The starting design was an antibody Fv modelled against cytidine deaminase, with its light chain lying across a helix and a strand of the target and its heavy CDR-H3 against the N-terminal loop.

Target: MAETEPAETASDEELLELARAARTGAYAPYSSFRVGAALGTADGRVFTGANVENASMPAGVCAERVAVPQAIMAGATELMVIAVAGDGDGPCLPCGICRQVLYEFSPALRVLATGVSGATAEFVLEHDLLPNAFGPADLR

Starting design: VH: EVQLQESGPSLVKPSQTLSLTCSVTGDSVTSKGWSWIRKFPGNKLEYMGYINYDGYTYYHPSLKSRISITRDTSKNQYYLQLNSVTTEDTATYYCARETLLYWGQGTSVTVSS VL: DIVLTQSPATLSVTPGDSVSLSCRASQSIGFQLHWYQQKSHESPRLLIKYSILRVSGIPSRFSGSGSGTDFTLSINSVETEDFGMYFCQQLLNELTTFGGGTKLEIK

Folding the sequences together gives this model.
Amino acid sequence: MAETEPAETASDEELLELARAARTGAYAPYSSFRVGAALGTADGRVFTGANVENASMPAGVCAERVAVPQAIMAGATELMVIAVAGDGDGPCLPCGICRQVLYEFSPALRVLATGVSGATAEFVLEHDLLPNAFGPADLR
Amino acid sequence: EVQLQESGPSLVKPSQTLSLTCSVTGDSVTSKGWSWIRKFPGNKLEYMGYINYDGYTYYHPSLKSRISITRDTSKNQYYLQLNSVTTEDTATYYCARETLLYWGQGTSVTVSS
Amino acid sequence: DIVLTQSPATLSVTPGDSVSLSCRASQSIGFQLHWYQQKSHESPRLLIKYSILRVSGIPSRFSGSGSGTDFTLSINSVETEDFGMYFCQQLLNELTTFGGGTKLEIK
Repeated sequence: MAETEPAETASDEELLELARAARTGAYAPYSSFRVGAALGTADGRVFTGANVENASMPAGVCAERVAVPQAIMAGATELMVIAVAGDGDGPCLPCGICRQVLYEFSPALRVLATGVSGATAEFVLEHDLLPNAFGPADLR
Repeated sequence: EVQLQESGPSLVKPSQTLSLTCSVTGDSVTSKGWSWIRKFPGNKLEYMGYINYDGYTYYHPSLKSRISITRDTSKNQYYLQLNSVTTEDTATYYCARETLLYWGQGTSVTVSS
Repeated sequence: DIVLTQSPATLSVTPGDSVSLSCRASQSIGFQLHWYQQKSHESPRLLIKYSILRVSGIPSRFSGSGSGTDFTLSINSVETEDFGMYFCQQLLNELTTFGGGTKLEIK
């Protein structure tokens, strides 16, 4: 049994809390469905995002796709865990585009999904959400 | 438990090189990033830079021409070198683990002729 | 450079008072802000991480709030051991910076 100590990086539950807090930054006038994301990187930083809808639906940006570029531009490229919190009752999973964006940088990424009920689900990206994916190794 | 302890001179003359050592116990210098921070008279904190687990270093732009952070894995220590010091480098110097949860106790350095 | 402006510079209170300390960022930093306490002759101690998360072992009278550019550290019912300096730190990029600090002192 692991002993409790002051966490240097955000724990899974802390990332879920940050993801829920990030939902308040969403721009979702068309669906009224907010999603927040909190992306933990190996250096202990956390990058958050919320969905930004658009009247032209394909131009919308998911919470995950707001968070990932911030981490990359800040030089925090080793992505460890992402928490995603939606306004629905059950766990809010990343969409297909977001799964591919996450895969580019971290095939082994752990994904934590939750909703308003508080139920959570945990996945490993390359095993559970995007098996047999096309990635950087396929282009070298 | 991670512990960090700074050591080095308390007085350095202008134009000389300031060299400080941080001794780490309870963790390995190759498993995390390790930082140097200083506190000036007047309580202003400045992040000086770090050395990461893989040896990558980052330095504050204002110090980049004068600073070097290195490590010795066999001694579990990492080091600060600051060249060409002036009286404006007088400060309390801290070593810390990169996420700044664990800090050393600090060592006071005066630069004076 | 991201500049953090802390206010007030000094806050004089009686034990039992509740206080709020402000940190304002020159650009949005999301939740990428830590709060530290530094008592005389001690190293800084992390109180609040990522703006809103209290570190394990920190008394519940400490709380943090805010995101983007405006951040607050709140201390409900100040105790005598709380007097000292308080600093915010931004973590958005590799050039991490600190605020100028707020001194919490006994009235």

Residues were numbered sequentially along each chain, not by an antibody scheme. Light Phe31, Tyr50, Ile52 and Leu53 surrounded Leu18 on the target helix, and light Lys49 paired with target Glu14. Light Gln32, Tyr50 and Leu92 hydrogen-bonded to the target strand at Gly44–Val46, while heavy Arg97 formed a salt bridge with target Glu8. All structures and outcomes here came from computational prediction, and none was confirmed by experiment.

Heavy Glu98→Ile + light Leu53→Tyr ranked far below the parent sequence (the best design at that point). Light Leu53 had rested against target Glu14, Glu17 and Leu18, whereas heavy Glu98 only grazed target Glu8 and Asp43. The mutant could not be placed reliably. A tyrosine ring may have been too bulky beside the helix, but the two swaps were not separated.

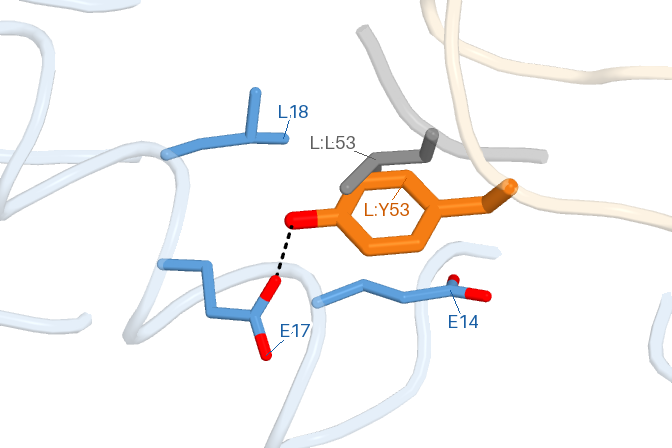
Light Leu53→Tyr beside target Glu14, Glu17 and Leu18, with the old side chain gray, the new one orange and target residues blue. Throughout, dashed lines are the polar contacts of just the one model drawn; the text follows the consensus of the predictions, so the two can differ.

Light Leu53→Arg came out far behind in the prediction, with no dependable pose. Although target Glu14 and Glu17 offered complementary charge, the position probably needed a compact nonpolar side chain to cover their aliphatic stems and neighbouring Leu18.

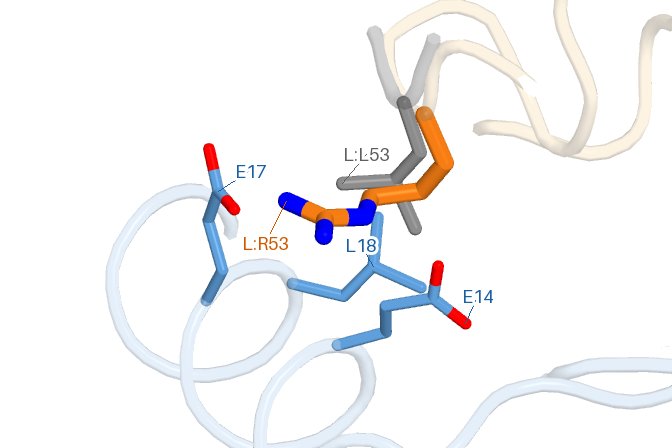
Light Leu53→Arg, laid onto the parent pose, with target Glu14, Glu17 and Leu18.

Heavy Arg97→Lys + heavy Leu101→Asn ranked about level with the parent sequence, which was retained. Lysine preserved the salt bridge to target Glu8, and asparagine still touched Glu8 but no longer Pro6. Light Tyr50 gained a hydrogen bond to the backbone of target Val46 as some other light-chain contacts lapsed. Either cation appeared adequate in this setting.

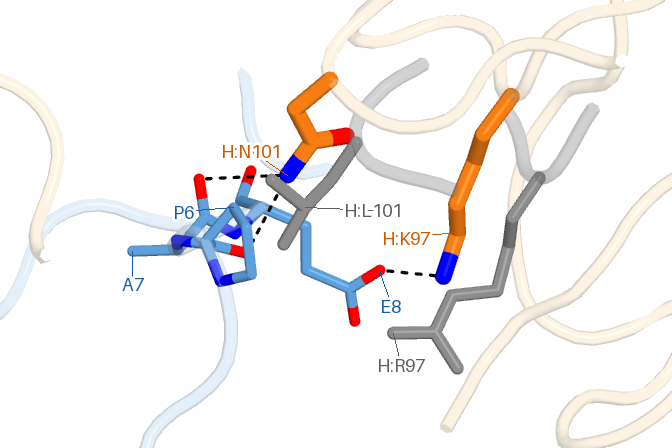
Heavy Arg97→Lys + heavy Leu101→Asn with target Pro6, Ala7 and Glu8.

Heavy Tyr53→Asp + heavy Asp54→Lys ranked higher and became the parent sequence. The hydrogen bond from heavy Tyr53 to target Glu78 disappeared, and neither new CDR-H2 residue touched the target consistently. The contacts did not explain the gain.

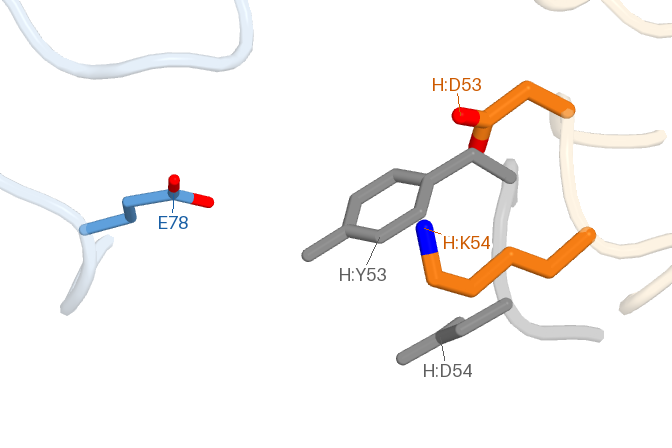
Heavy Tyr53→Asp + heavy Asp54→Lys with target Glu78.

With light Phe31→Arg, the design ranked much lower. The CDR-L1 phenyl ring had covered target Leu18, Ala21, Ala22 and Thr48, whereas arginine merely brushed Leu18 and Ala21. This largely nonpolar patch presumably suited a flat hydrophobic ring and offered little to compensate for burying a charge.

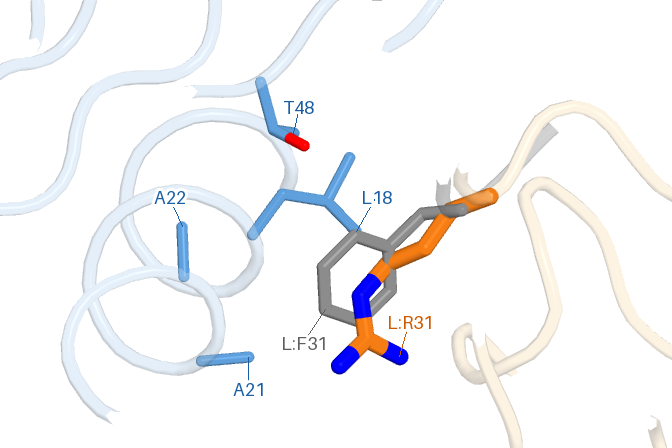
Light Phe31→Arg with target Leu18, Ala21, Ala22 and Thr48.

The mutant light Tyr50→Val + light Leu92→Gln fell far behind and had no reliable placement. Light Tyr50 had bridged loop, helix and strand, contacting target Ala10, Leu18 and Val46 and hydrogen-bonding to the Gly44 backbone. Valine lacked both the reach and the hydroxyl. Because light Leu92 had bonded to target Arg45 through its own backbone, the tyrosine swap seemed the likelier cause, though it was not tested alone.

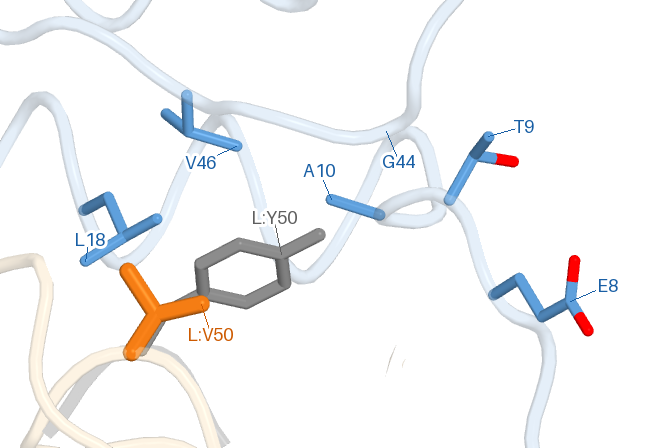
Light Tyr50→Val with target residues including Ala10, Leu18, Gly44 and Val46.

Heavy Leu101→Tyr + light Gln32→Val ranked far lower. The new tyrosine met target Ala7 and Glu8, where leucine had met Pro6. Light Gln32 had lain along target Arg45 and Val46, hydrogen-bonding to the Val46 backbone, but valine scarcely reached the strand. The bond from light Leu92 to target Arg45 also vanished. A looser hold on the strand was a plausible cause, despite a new bond from light Tyr50 to target Val46.

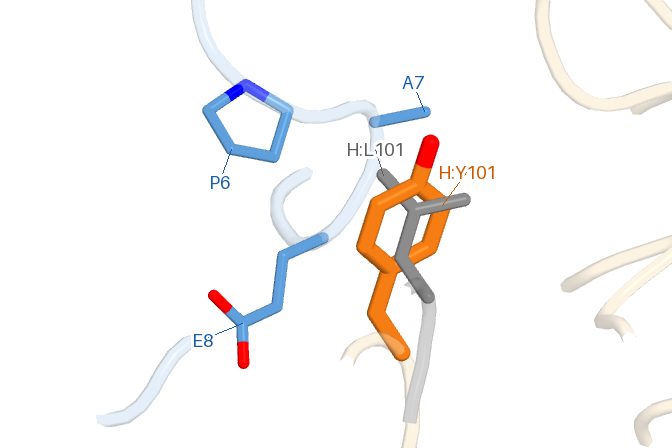
Heavy Leu101→Tyr with target Pro6, Ala7 and Glu8.

Heavy Tyr102→Phe + light Gln32→Asp came out behind the parent sequence. Aspartate kept the hydrogen bond to the target Val46 backbone but, perhaps because it was shorter, lost glutamine's packing. Heavy position 102 gave up its faint contact with target Pro6 and Glu8, and light Lys49 lost its bond to the target Ala7 backbone. Either swap could have contributed.

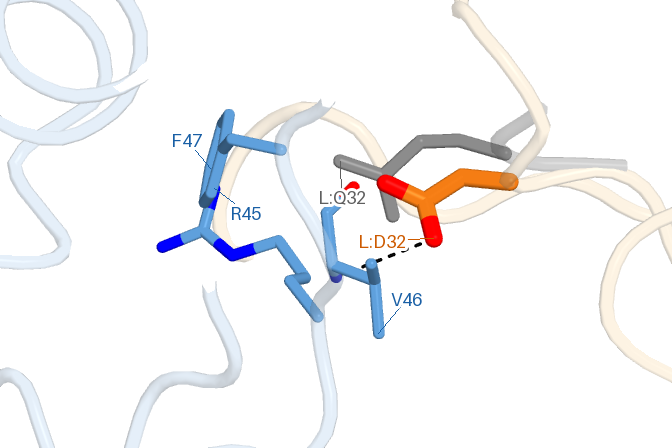
Light Gln32→Asp with target Arg45, Val46 and Phe47.

Combining heavy Arg97→Asn + light Gln32→Ile put the design far behind, without a trustworthy pose. The swaps removed the charge that had paired with target Glu8 and the amide that had bonded to target Val46. Losing polar anchors on both chains at once may have been more than the interface could tolerate.

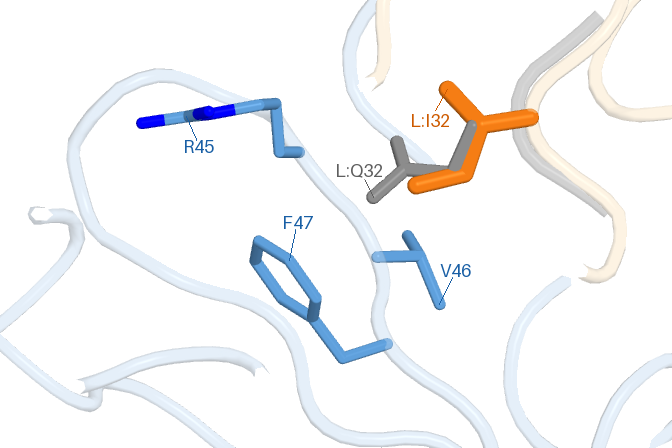
Light Gln32→Ile with target Arg45, Val46 and Phe47.

Heavy Arg97→Ala ranked lower. Arginine had both lain against target Glu8 and paired with its carboxylate, while alanine made no stable contact. This single swap supported the value of a long, positively charged side chain facing the acidic loop.

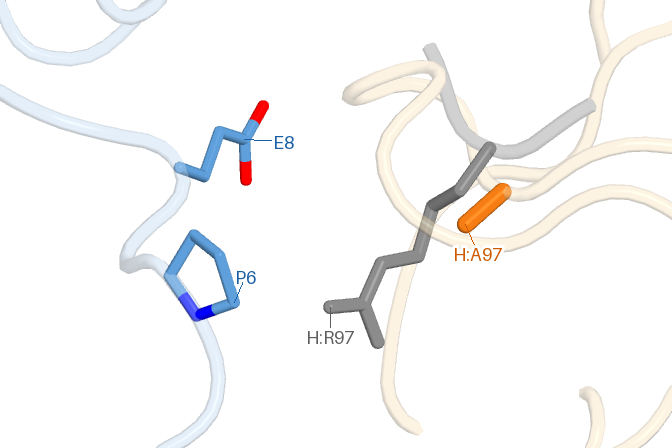
Heavy Arg97→Ala with target Pro6 and Glu8.

Heavy Thr99→Pro + light Asn93→Gly left the ranking essentially unchanged and was not carried forward. The pose shifted, with proline meeting target Arg45 where threonine had met Glu8, and glycine losing asparagine's marginal contact with Arg45. Light Tyr50 gained a bond to the target Val46 backbone, possibly offsetting packing lost at target Pro6, Ala10 and Val46.

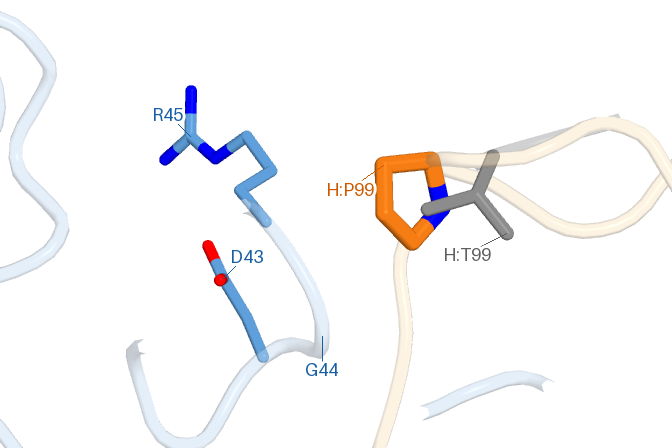
Heavy Thr99→Pro, with the old binder laid onto the new pose, beside target Asp43, Gly44 and Arg45.

Light Leu92→Tyr came out ahead in the prediction and entered the parent sequence. This CDR-L3 position kept its backbone hydrogen bond to target Arg45, and the new ring settled against target Phe47. The gain probably reflected aromatic packing added without sacrificing the existing bond.

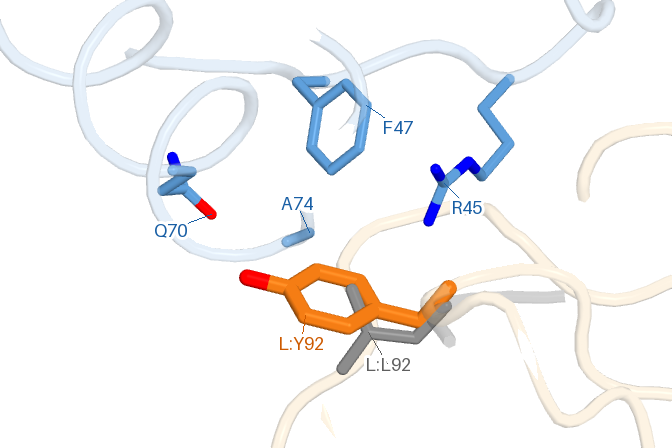
Light Leu92→Tyr with target Arg45, Phe47, Gln70 and Ala74.

Heavy Arg97→Lys + light Ile52→Val ranked far below the new parent sequence. In that parent, arginine paired with both target Glu5 and Glu8, but lysine reached only Glu8. The smaller valine nearly lost contact with target Leu18. Heavy Thr99 also lost its hydrogen bond to target Glu8, and heavy Asp27 brought a like charge near that glutamate. Since lysine had been tolerated earlier, the drop could have reflected the valine, arginine's expanded role, or both.

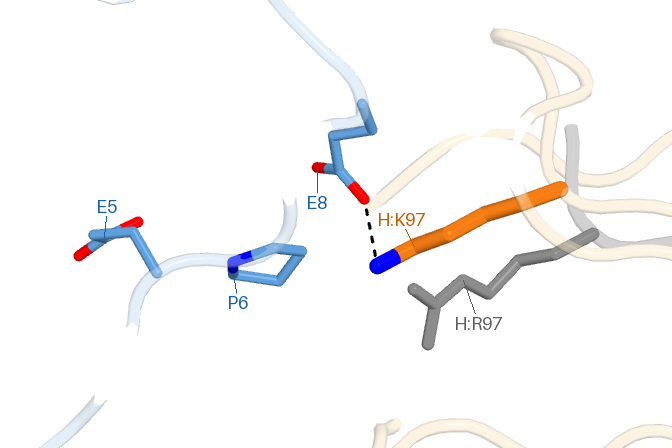
Heavy Arg97→Lys with target Glu5, Pro6 and Glu8.

Light Leu53→Ile + light Leu91→Gln ranked higher, and both swaps were kept. Isoleucine preserved the contacts with target Glu14, Glu17 and Leu18, while glutamine lay against target Arg45, which leucine had only skimmed. Fuller contact with Arg45 may have helped, but neither swap was isolated.

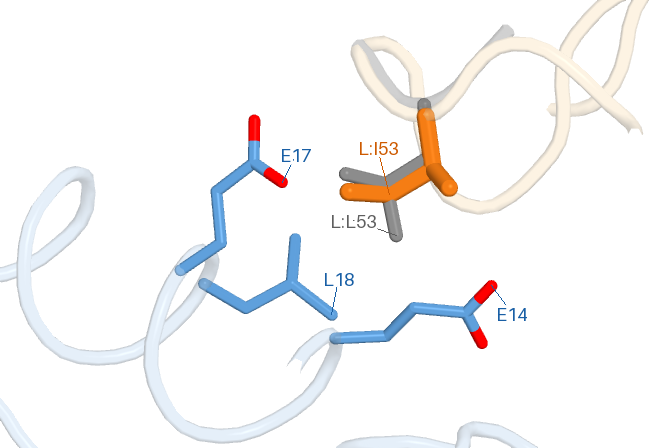
Light Leu53→Ile with target Glu14, Glu17 and Leu18.

That mutant was the best design overall, ranking far above the start with a confidently predicted interface.

Final design: VH: EVQLQESGPSLVKPSQTLSLTCSVTGDSVTSKGWSWIRKFPGNKLEYMGYINDKGYTYYHPSLKSRISITRDTSKNQYYLQLNSVTTEDTATYYCARETLLYWGQGTSVTVSS VL: DIVLTQSPATLSVTPGDSVSLSCRASQSIGFQLHWYQQKSHESPRLLIKYSIIRVSGIPSRFSGSGSGTDFTLSINSVETEDFGMYFCQQQYNELTTFGGGTKLEIK

It carried heavy Tyr53→Asp + heavy Asp54→Lys + light Leu53→Ile + light Leu91→Gln + light Leu92→Tyr. In its model, light Tyr92 also hydrogen-bonded to target Gln70, heavy Tyr102 bonded to target Glu5, and light Val55 touched target Pro6.

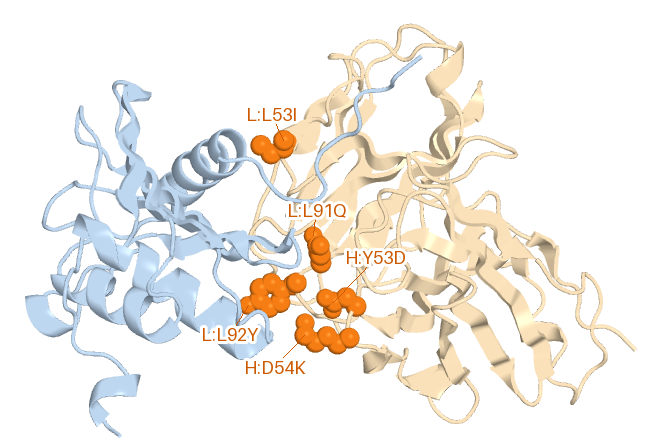
The whole final complex, with the target pale blue, the binder pale orange and side chains that differ from the start as orange spheres.

Taken together, the predictions favored nonpolar cover over the target helix around Leu18, with aromatic rings at light 31 and 50, isoleucine at light 52, and leucine or isoleucine at light 53. Along the target strand, they favored glutamine at light 32 to reach the Val46 backbone and tyrosine at light 92 against Phe47, with glutamine accepted at light 91. The target's acidic residues were best met by cations, heavy Arg97 at Glu8 and, though never varied, light Lys49 at Glu14. The predictions argued against arginine at light 31 or 53 and against removing the charge at heavy 97. On the less direct evidence of paired swaps, they also disfavored a bulky ring at light 53, smaller side chains at light 50 or 52, and shorter or nonpolar replacements for light Gln32.